A methionine lies among the strands of our target, a DUF5666 domain-containing protein, offering a flexible, oily surface to a 79-residue helical minibinder.

Target sequence: MGFLGRLFGNKASAQPAGPAGVTRAGAEVIRVEDTHVISGVGVTVTGPLTLPVHVGENLDVSQDGKQRSLRVTGILVDQQQVDSAVPGTKVAMMLSSPQLGTI

Starting binder: SLSPEEQEEYNTQLQIFAHEMYQALKKQMRRVKEGFSPKEAYRLLRKIAESIIKKNPKYAKDLKKYAEQYLEAFEKFVQ

Predicted starting complex, target first:
């Protein structure tokens, strides 16, 4: 857990692997079970959806006390890309934006 | 050098690859903690990376470079 955070863009002393929160207008979109950050590219969250999602929409992502609006650029269900998914579905959701990624 | 549309597609494909590698890495780390051979776990992780890269030849060179990061993370885990 912390080991992986240290290897993929975290500083060892500041374990910022706290859970990512993902909301739409304050409502939880996904119960985040895991988060994977790719520096300069984006963040991926996994877990069951609590609200429906669509590729192309923007969601509020909070991590380390910061909140950012990120675009859903991809959704995986059972390792297959889908354009949308319904509540209860376990997904991996790819989130990014020009402001979050490397300029 | 890439257009914004090409950059978004590249980033999306990289994120998908990274997700698959991260899930595989976590699985192999868990198996080693449960007694599975670290040498065999590494071999499987490498084969998984190669299989995923074959499915995306357009970005294969860059994906190979990223795959090494996950393989190195596994090596550090077992060291």
């Amino acid at each position: 857990m912390g080991f992986l955070g240290r290897l993929f863009g975290n500083k060892a002393s500041a374990q910022p692997a706290g859970p990512a929160g993902v909301t739409r207008a304050g409502a939880e979109v996904i119960r985040v079970e895991d988060t994977h950050v790719i520096s300069g590219v984006g963040v991926t969250v996994t877990g069951p959806l609590t609200l429906p999602v669509h590729v192309g929409e923007n969601l509020d992502v909070s991590q380390d006390g910061k909140q950012r609006s990120l675009r859903v650029t991809g959704i995986l269900v059972d390792q297959q890309q889908v354009d949308s998914a319904v509540p209860g579905t376990k997904v991996a959701m790819m989130l990014s934006s020009p402001q979050l990624g490397t300029i | 050098s890439l257009s914004p549309e090409e950059q978004e597609e590249y980033n999306t494909q990289l994120q998908i690859f990274a997700h698959e590698m991260y899930q595989a890495l976590k699985k192999q780390m868990r198996r080693v903690k449960e007694g599975f051979s670290p040498k065999e776990a590494y071999r499987l992780l490498r084969k998984i990376a190669e299989s995923i890269i074959k499915k995306n030849p357009k970005y294969a060179k860059d994906l190979k470079k990223y795959a090494e990061q996950y393989l190195e993370a596994f090596e550090k885990f077992v060291q």

That methionine is the target's Met94, and the binder's first helix runs across it. All structures and binding effects here are computed, not measured. Each design makes one or more swaps in the parent sequence, the best so far.

## Position 73

Ala73, on the binder's third helix, touches the target's Leu7. Does Ala73Phe do anything to binding at all?

Yes, it is predicted to weaken it. The ring reaches the target's Leu4 and Phe8, but binder Tyr22 and Leu25 lose Leu4, and binder Tyr70 loses Phe8. The newcomer seems to crowd out its neighbours.

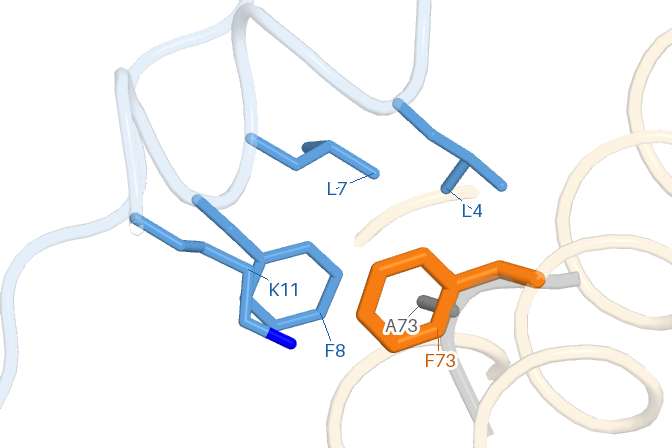
Ala73Phe, with the old side chain gray, the new one orange, and target residues including Leu4, Leu7 and Phe8 blue. In every panel, a dashed line is a polar contact in that particular model; the text counts only contacts that most of the models share.

## Positions 14, 19 and 77

Binder Leu14 touches the target's Val41, His19 sits among its Thr44, Leu76, Ala92 and Met94, and Phe77 meets its Phe3. Good or bad for binding: Leu14Met/His19Phe/Phe77Tyr?

Very bad, by prediction. Met14 only grazes target Ile38, while Phe19 and Tyr77 keep the old partners and Phe19 adds target Thr46. Losing the Val41 contact or histidine's polarity could matter, but we cannot separate the swaps.

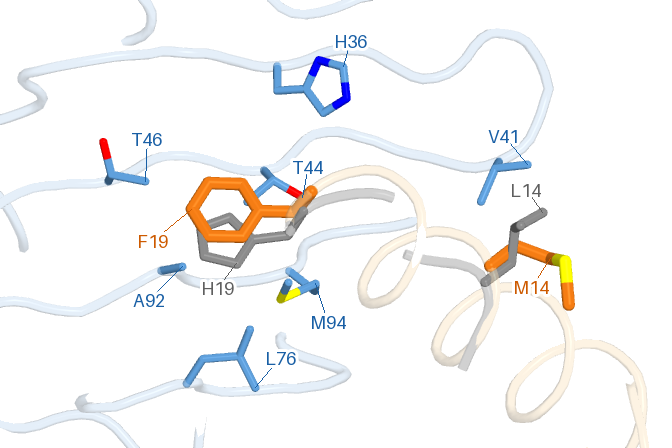
His19Phe and Leu14Met near target Val41, Thr44, Thr46, Leu76 and Met94.

## Position 8

Binder Glu8 forms a salt bridge with target Arg71 and leans on Thr73. Is the interaction likely to be reinforced by Glu8Lys?

No, it is predicted to be severely undermined. The binder sits differently, with Lys8 just brushing target Asp83. Reversing the charge probably turns attraction to Arg71 into repulsion.

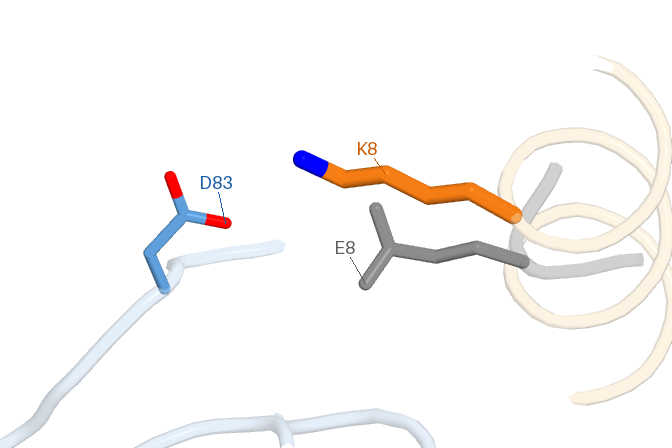
Glu8Lys near target Asp83, with the old binder laid onto the new pose.

## Position 18

Binder Ala18 rests against target Ile38. Is binding enhanced by Ala18Gly?

Yes, predicted binding is enhanced, and this becomes the parent sequence. Gly18 only skims target His36 and Ile38, so contacts alone do not explain it. Glycine usually destabilizes a helix, but removing the methyl may let this one settle more comfortably.

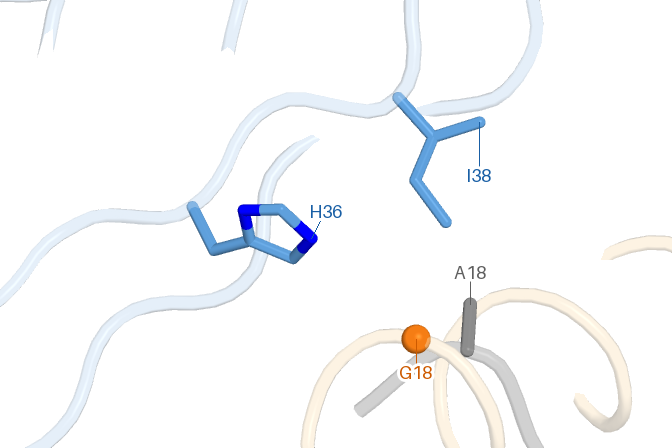
Ala18Gly beside target His36 and Ile38.

## Positions 4, 16 and 25

Binder Pro4 has no lasting partner, Ile16 touches the target's Leu76, Gln81 and Met94, and Leu25 grazes its Leu4. Is Pro4Asp/Ile16Val/Leu25Glu worth pursuing?

No, it is expected to bind far worse. The binder cannot be reliably placed. Trimming Ile16 and putting a charge near an oily leucine are both suspects, though neither is tested alone.

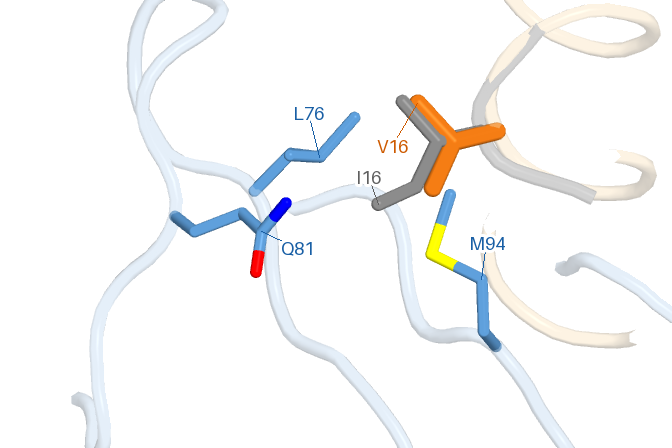
Ile16Val laid onto the earlier pose, near target Leu76, Gln81 and Met94.

## Position 15

Binder Gln15 touches target Val41, Gly42 and Met94, and hydrogen-bonds to Thr44 and the backbone of Val43 and Leu95. Could you say whether Gln15Leu is a favourable change?

No, it is computed to be strongly unfavourable. The binder shifts, Leu15 lies against target Gly74, Ile75, Leu76 and Met94, and Glu8 loses its salt bridge. In this parent sequence, glutamine's hydrogen bonds may hold the helix in register.

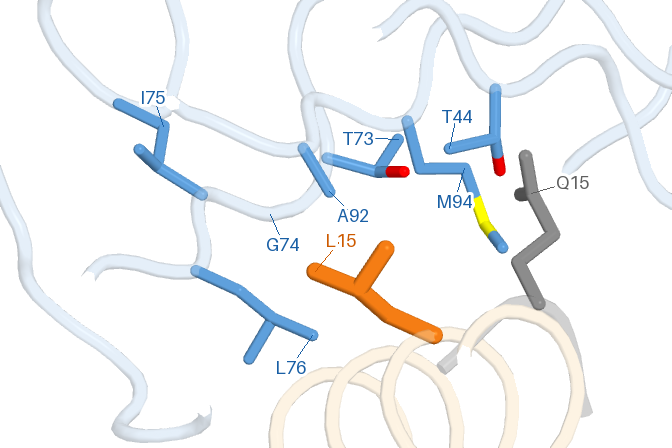
Gln15Leu among target Gly74, Ile75, Leu76 and Met94.

## Position 73 again

Binder Ala73 now touches target Phe3. Does Ala73Tyr do anything to binding?

Yes, it greatly weakens predicted binding, and no trustworthy arrangement emerges. Both aromatic swaps here fare poorly, suggesting too little room for a ring.

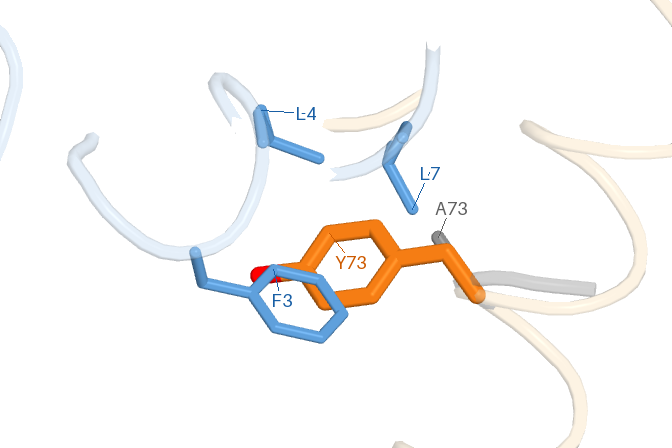
Ala73Tyr laid onto the earlier pose, near target Phe3, Leu4 and Leu7.

## Position 22

Binder Tyr22 lies against target His36. Good or bad for binding: Tyr22Lys?

Very bad, the prediction says, and the binder's placement becomes uncertain. A flexible, charged chain probably cannot replace the flat face that tyrosine offers histidine.

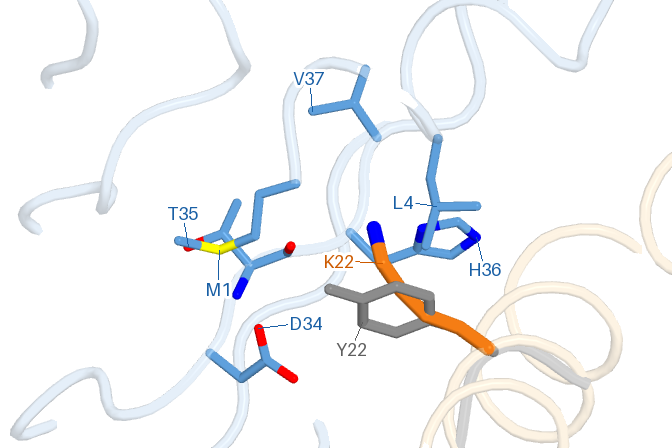
Tyr22Lys laid onto the earlier pose, near target Leu4, Asp34 and His36.

## Position 14

Binder Leu14 now contacts target Ile38 and Val41. Is the interaction likely to be reinforced by Leu14Ile?

Yes, the modelled interaction is reinforced, and the swap is carried forward. Ile14 touches Val41 and gains no partner, so the contacts leave this unexplained. Branching nearer the backbone may fit this oily ridge better.

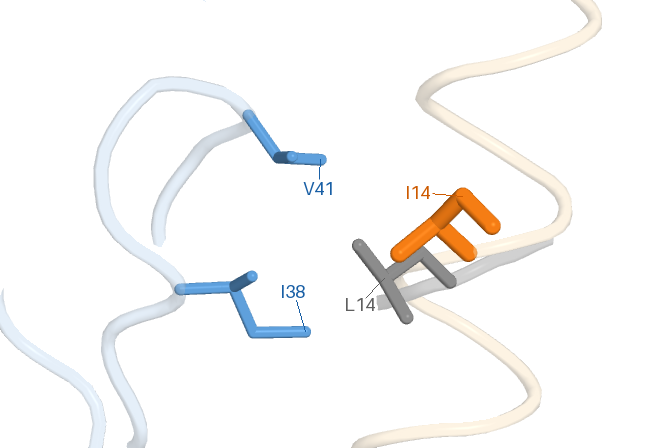
Leu14Ile beside target Ile38 and Val41.

## Position 76

Binder Lys76 makes no consistent contact with the target. Is binding enhanced by Lys76Ala?

No, predicted binding is essentially unaltered, and the parent sequence stays. Alanine finds no partner either, which likely explains the indifference, although binder Met29 loses touch with target Leu4.

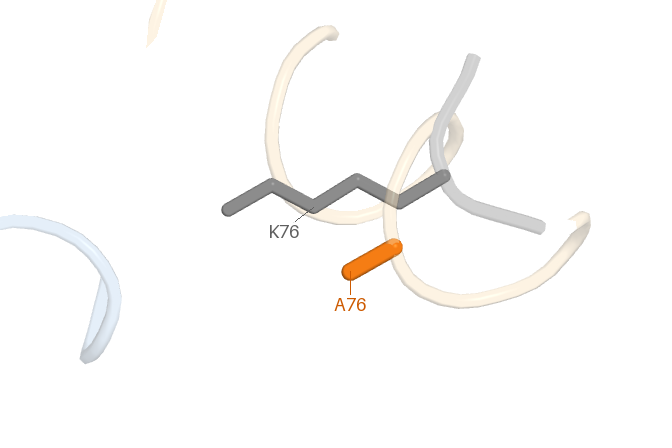
Lys76Ala, with no target residue close enough to draw.

## Positions 15, 20 and 68

Binder Gln15 still touches target Val41, Gly42 and Met94 and bonds to the backbone of Val43 and Leu95. Binder Glu20 and Glu68 have no regular partners. Is Gln15Leu/Glu20Phe/Glu68Lys worth pursuing?

Yes, it is predicted to bind better, and all three swaps join the parent sequence. Leu15 nestles among target Ile38, Val41, Gly42, Val43 and Met94, while Phe20 reaches target Leu76 and Gln79. Lys68 stays unengaged, and binder Asn11 gains a hydrogen bond to target Ser96.

Why does leucine fare differently now? Perhaps Phe20 occupies Leu76 and keeps Leu15 from sliding there. But Ile14 and Lys68 are also new since that earlier design, so no single swap earns the credit.

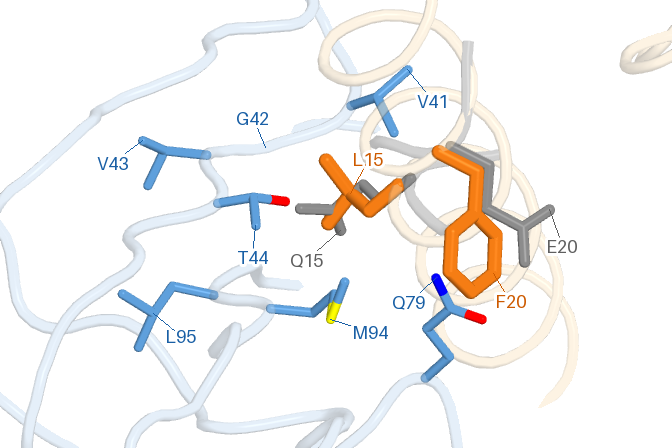
Gln15Leu and Glu20Phe near target Val41, Gly42, Val43, Gln79 and Met94.

## A ring at position 15

Binder Leu15 fills the space between target Ile38, Val41 and Met94. Could you say whether Leu15Phe is favourable?

No, it is predicted to be unfavourable. Phe15 keeps Met94 but moves to target Thr44, Gly74 and Leu76. The shifted binder gains a hydrogen bond from Tyr66 to the backbone of target Ser39, yet loses Glu8's salt bridge and Asn11's hydrogen bond. The ring is probably too bulky for leucine's niche.

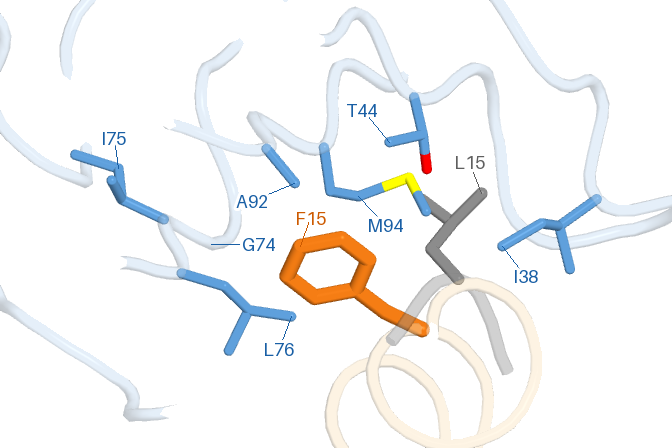
Leu15Phe among target Thr44, Gly74, Leu76 and Met94.

## Position 69

Binder Gln69 just brushes target Phe8. Does Gln69Met do anything to binding at all?

Not really, it is predicted to be neutral and is not kept. Met69 meets Phe8 more fully, but this contact may be too peripheral to matter.

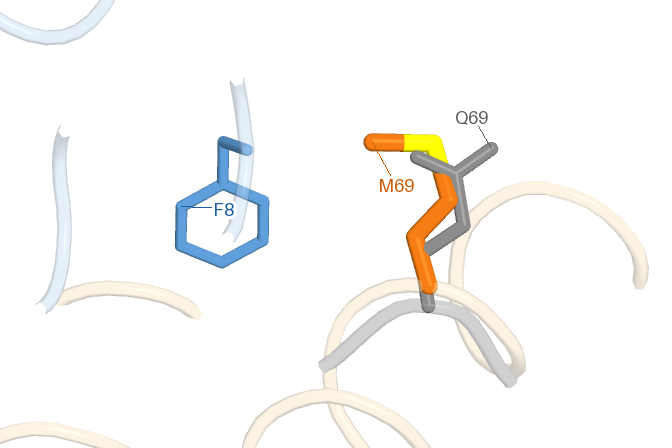
Gln69Met beside target Phe8.

## Position 70

Binder Tyr70 presses against target Phe8 and His36 and hydrogen-bonds to the histidine. Good or bad for binding: Tyr70Lys?

Very bad, as modelled. Lys70 scarcely reaches His36 and the binder shifts, costing Tyr22 and Met29 their hold on target Leu4, and Asn11 its hydrogen bond. The tyrosine's ring and hydroxyl seem to steady the wider interface.

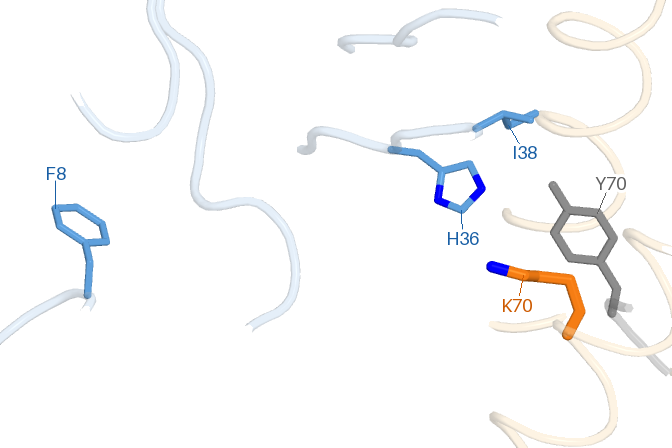
Tyr70Lys near target Phe8, His36 and Ile38.

## Position 12

Binder Thr12 touches and hydrogen-bonds to target Thr73. Is the interaction likely to be reinforced by Thr12Asn?

No, it is expected to be left as is, so Thr12 stays. Asn12 keeps those contacts and adds bonds to the backbone of target Thr73 and Gly74. These may merely repay the cost of pulling polar groups away from water.

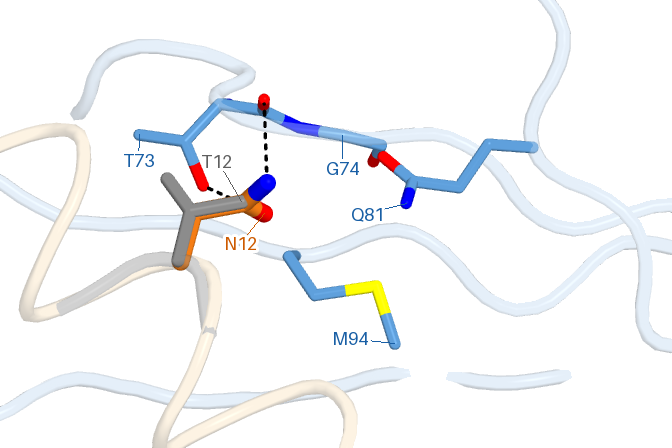
Thr12Asn beside target Thr73 and Gly74.

## Position 20

Binder Phe20 covers target Leu76 and Gln79. Is binding enhanced by Phe20Gln?

No, predicted binding is greatly diminished. Gln20 loses Leu76 and only grazes Gln79, and the binder moves. This swap isolates position 20 and supports the idea that the ring anchors this parent sequence.

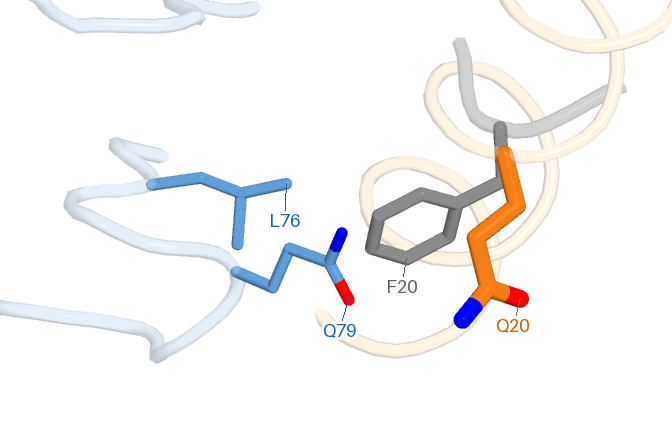
Phe20Gln beside target Leu76 and Gln79.

## Valine at position 15

Binder Leu15 reaches target Ile38, Val41, Gly42, Val43 and Met94. Is Leu15Val worth pursuing?

No, it is predicted to bind worse. Val15 loses Ile38 and Val43 while keeping the rest, so it is probably too short to fill the space.

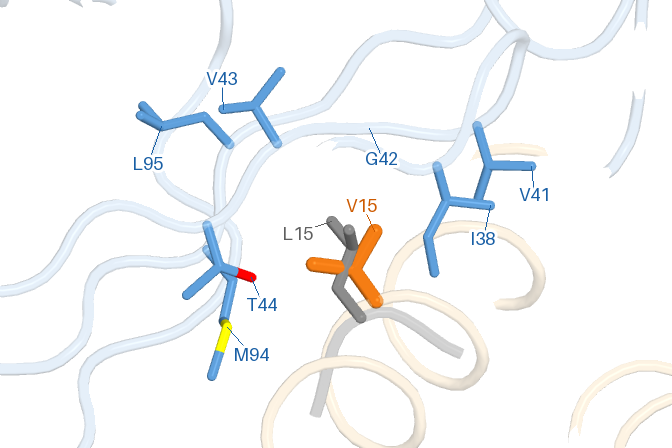
Leu15Val among target Ile38, Val41, Gly42, Val43 and Met94.

## What does this target want?

The best design carries Leu14Ile/Gln15Leu/Ala18Gly/Glu20Phe/Glu68Lys. It is predicted to bind far better than the start, with a confidently modelled interface.

Final binder: SLSPEEQEEYNTQILIFGHFMYQALKKQMRRVKEGFSPKEAYRLLRKIAESIIKKNPKYAKDLKKYAKQYLEAFEKFVQ

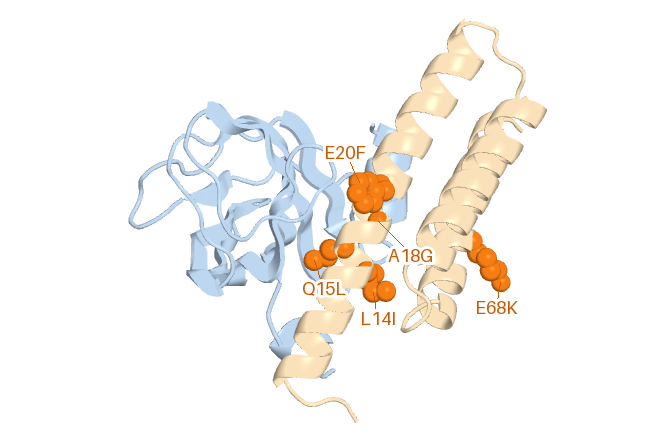
The final complex, with the target pale blue, the binder pale orange and side chains that differ from the start as orange spheres.

The predictions favour a helix that lays well-sized hydrophobic side chains across the target's strands: isoleucine at 14 against Ile38 and Val41, leucine at 15 beside Met94, and phenylalanine at 20 over Leu76, with tiny glycine at 18. Leucine at 15 outdoes valine and phenylalanine, but fares well only in designs that also carry Phe20.

Around this core, they favour an acid at binder position 8 facing target Arg71, and tyrosines at 22 and 70 against target His36. Binder Ile16 and His19 also cover Met94, though neither is tested alone. They disfavour lysine at 8, 22 or 70 and aromatic bulk at 73, and give no clear reward for extra contacts at 12 or 69.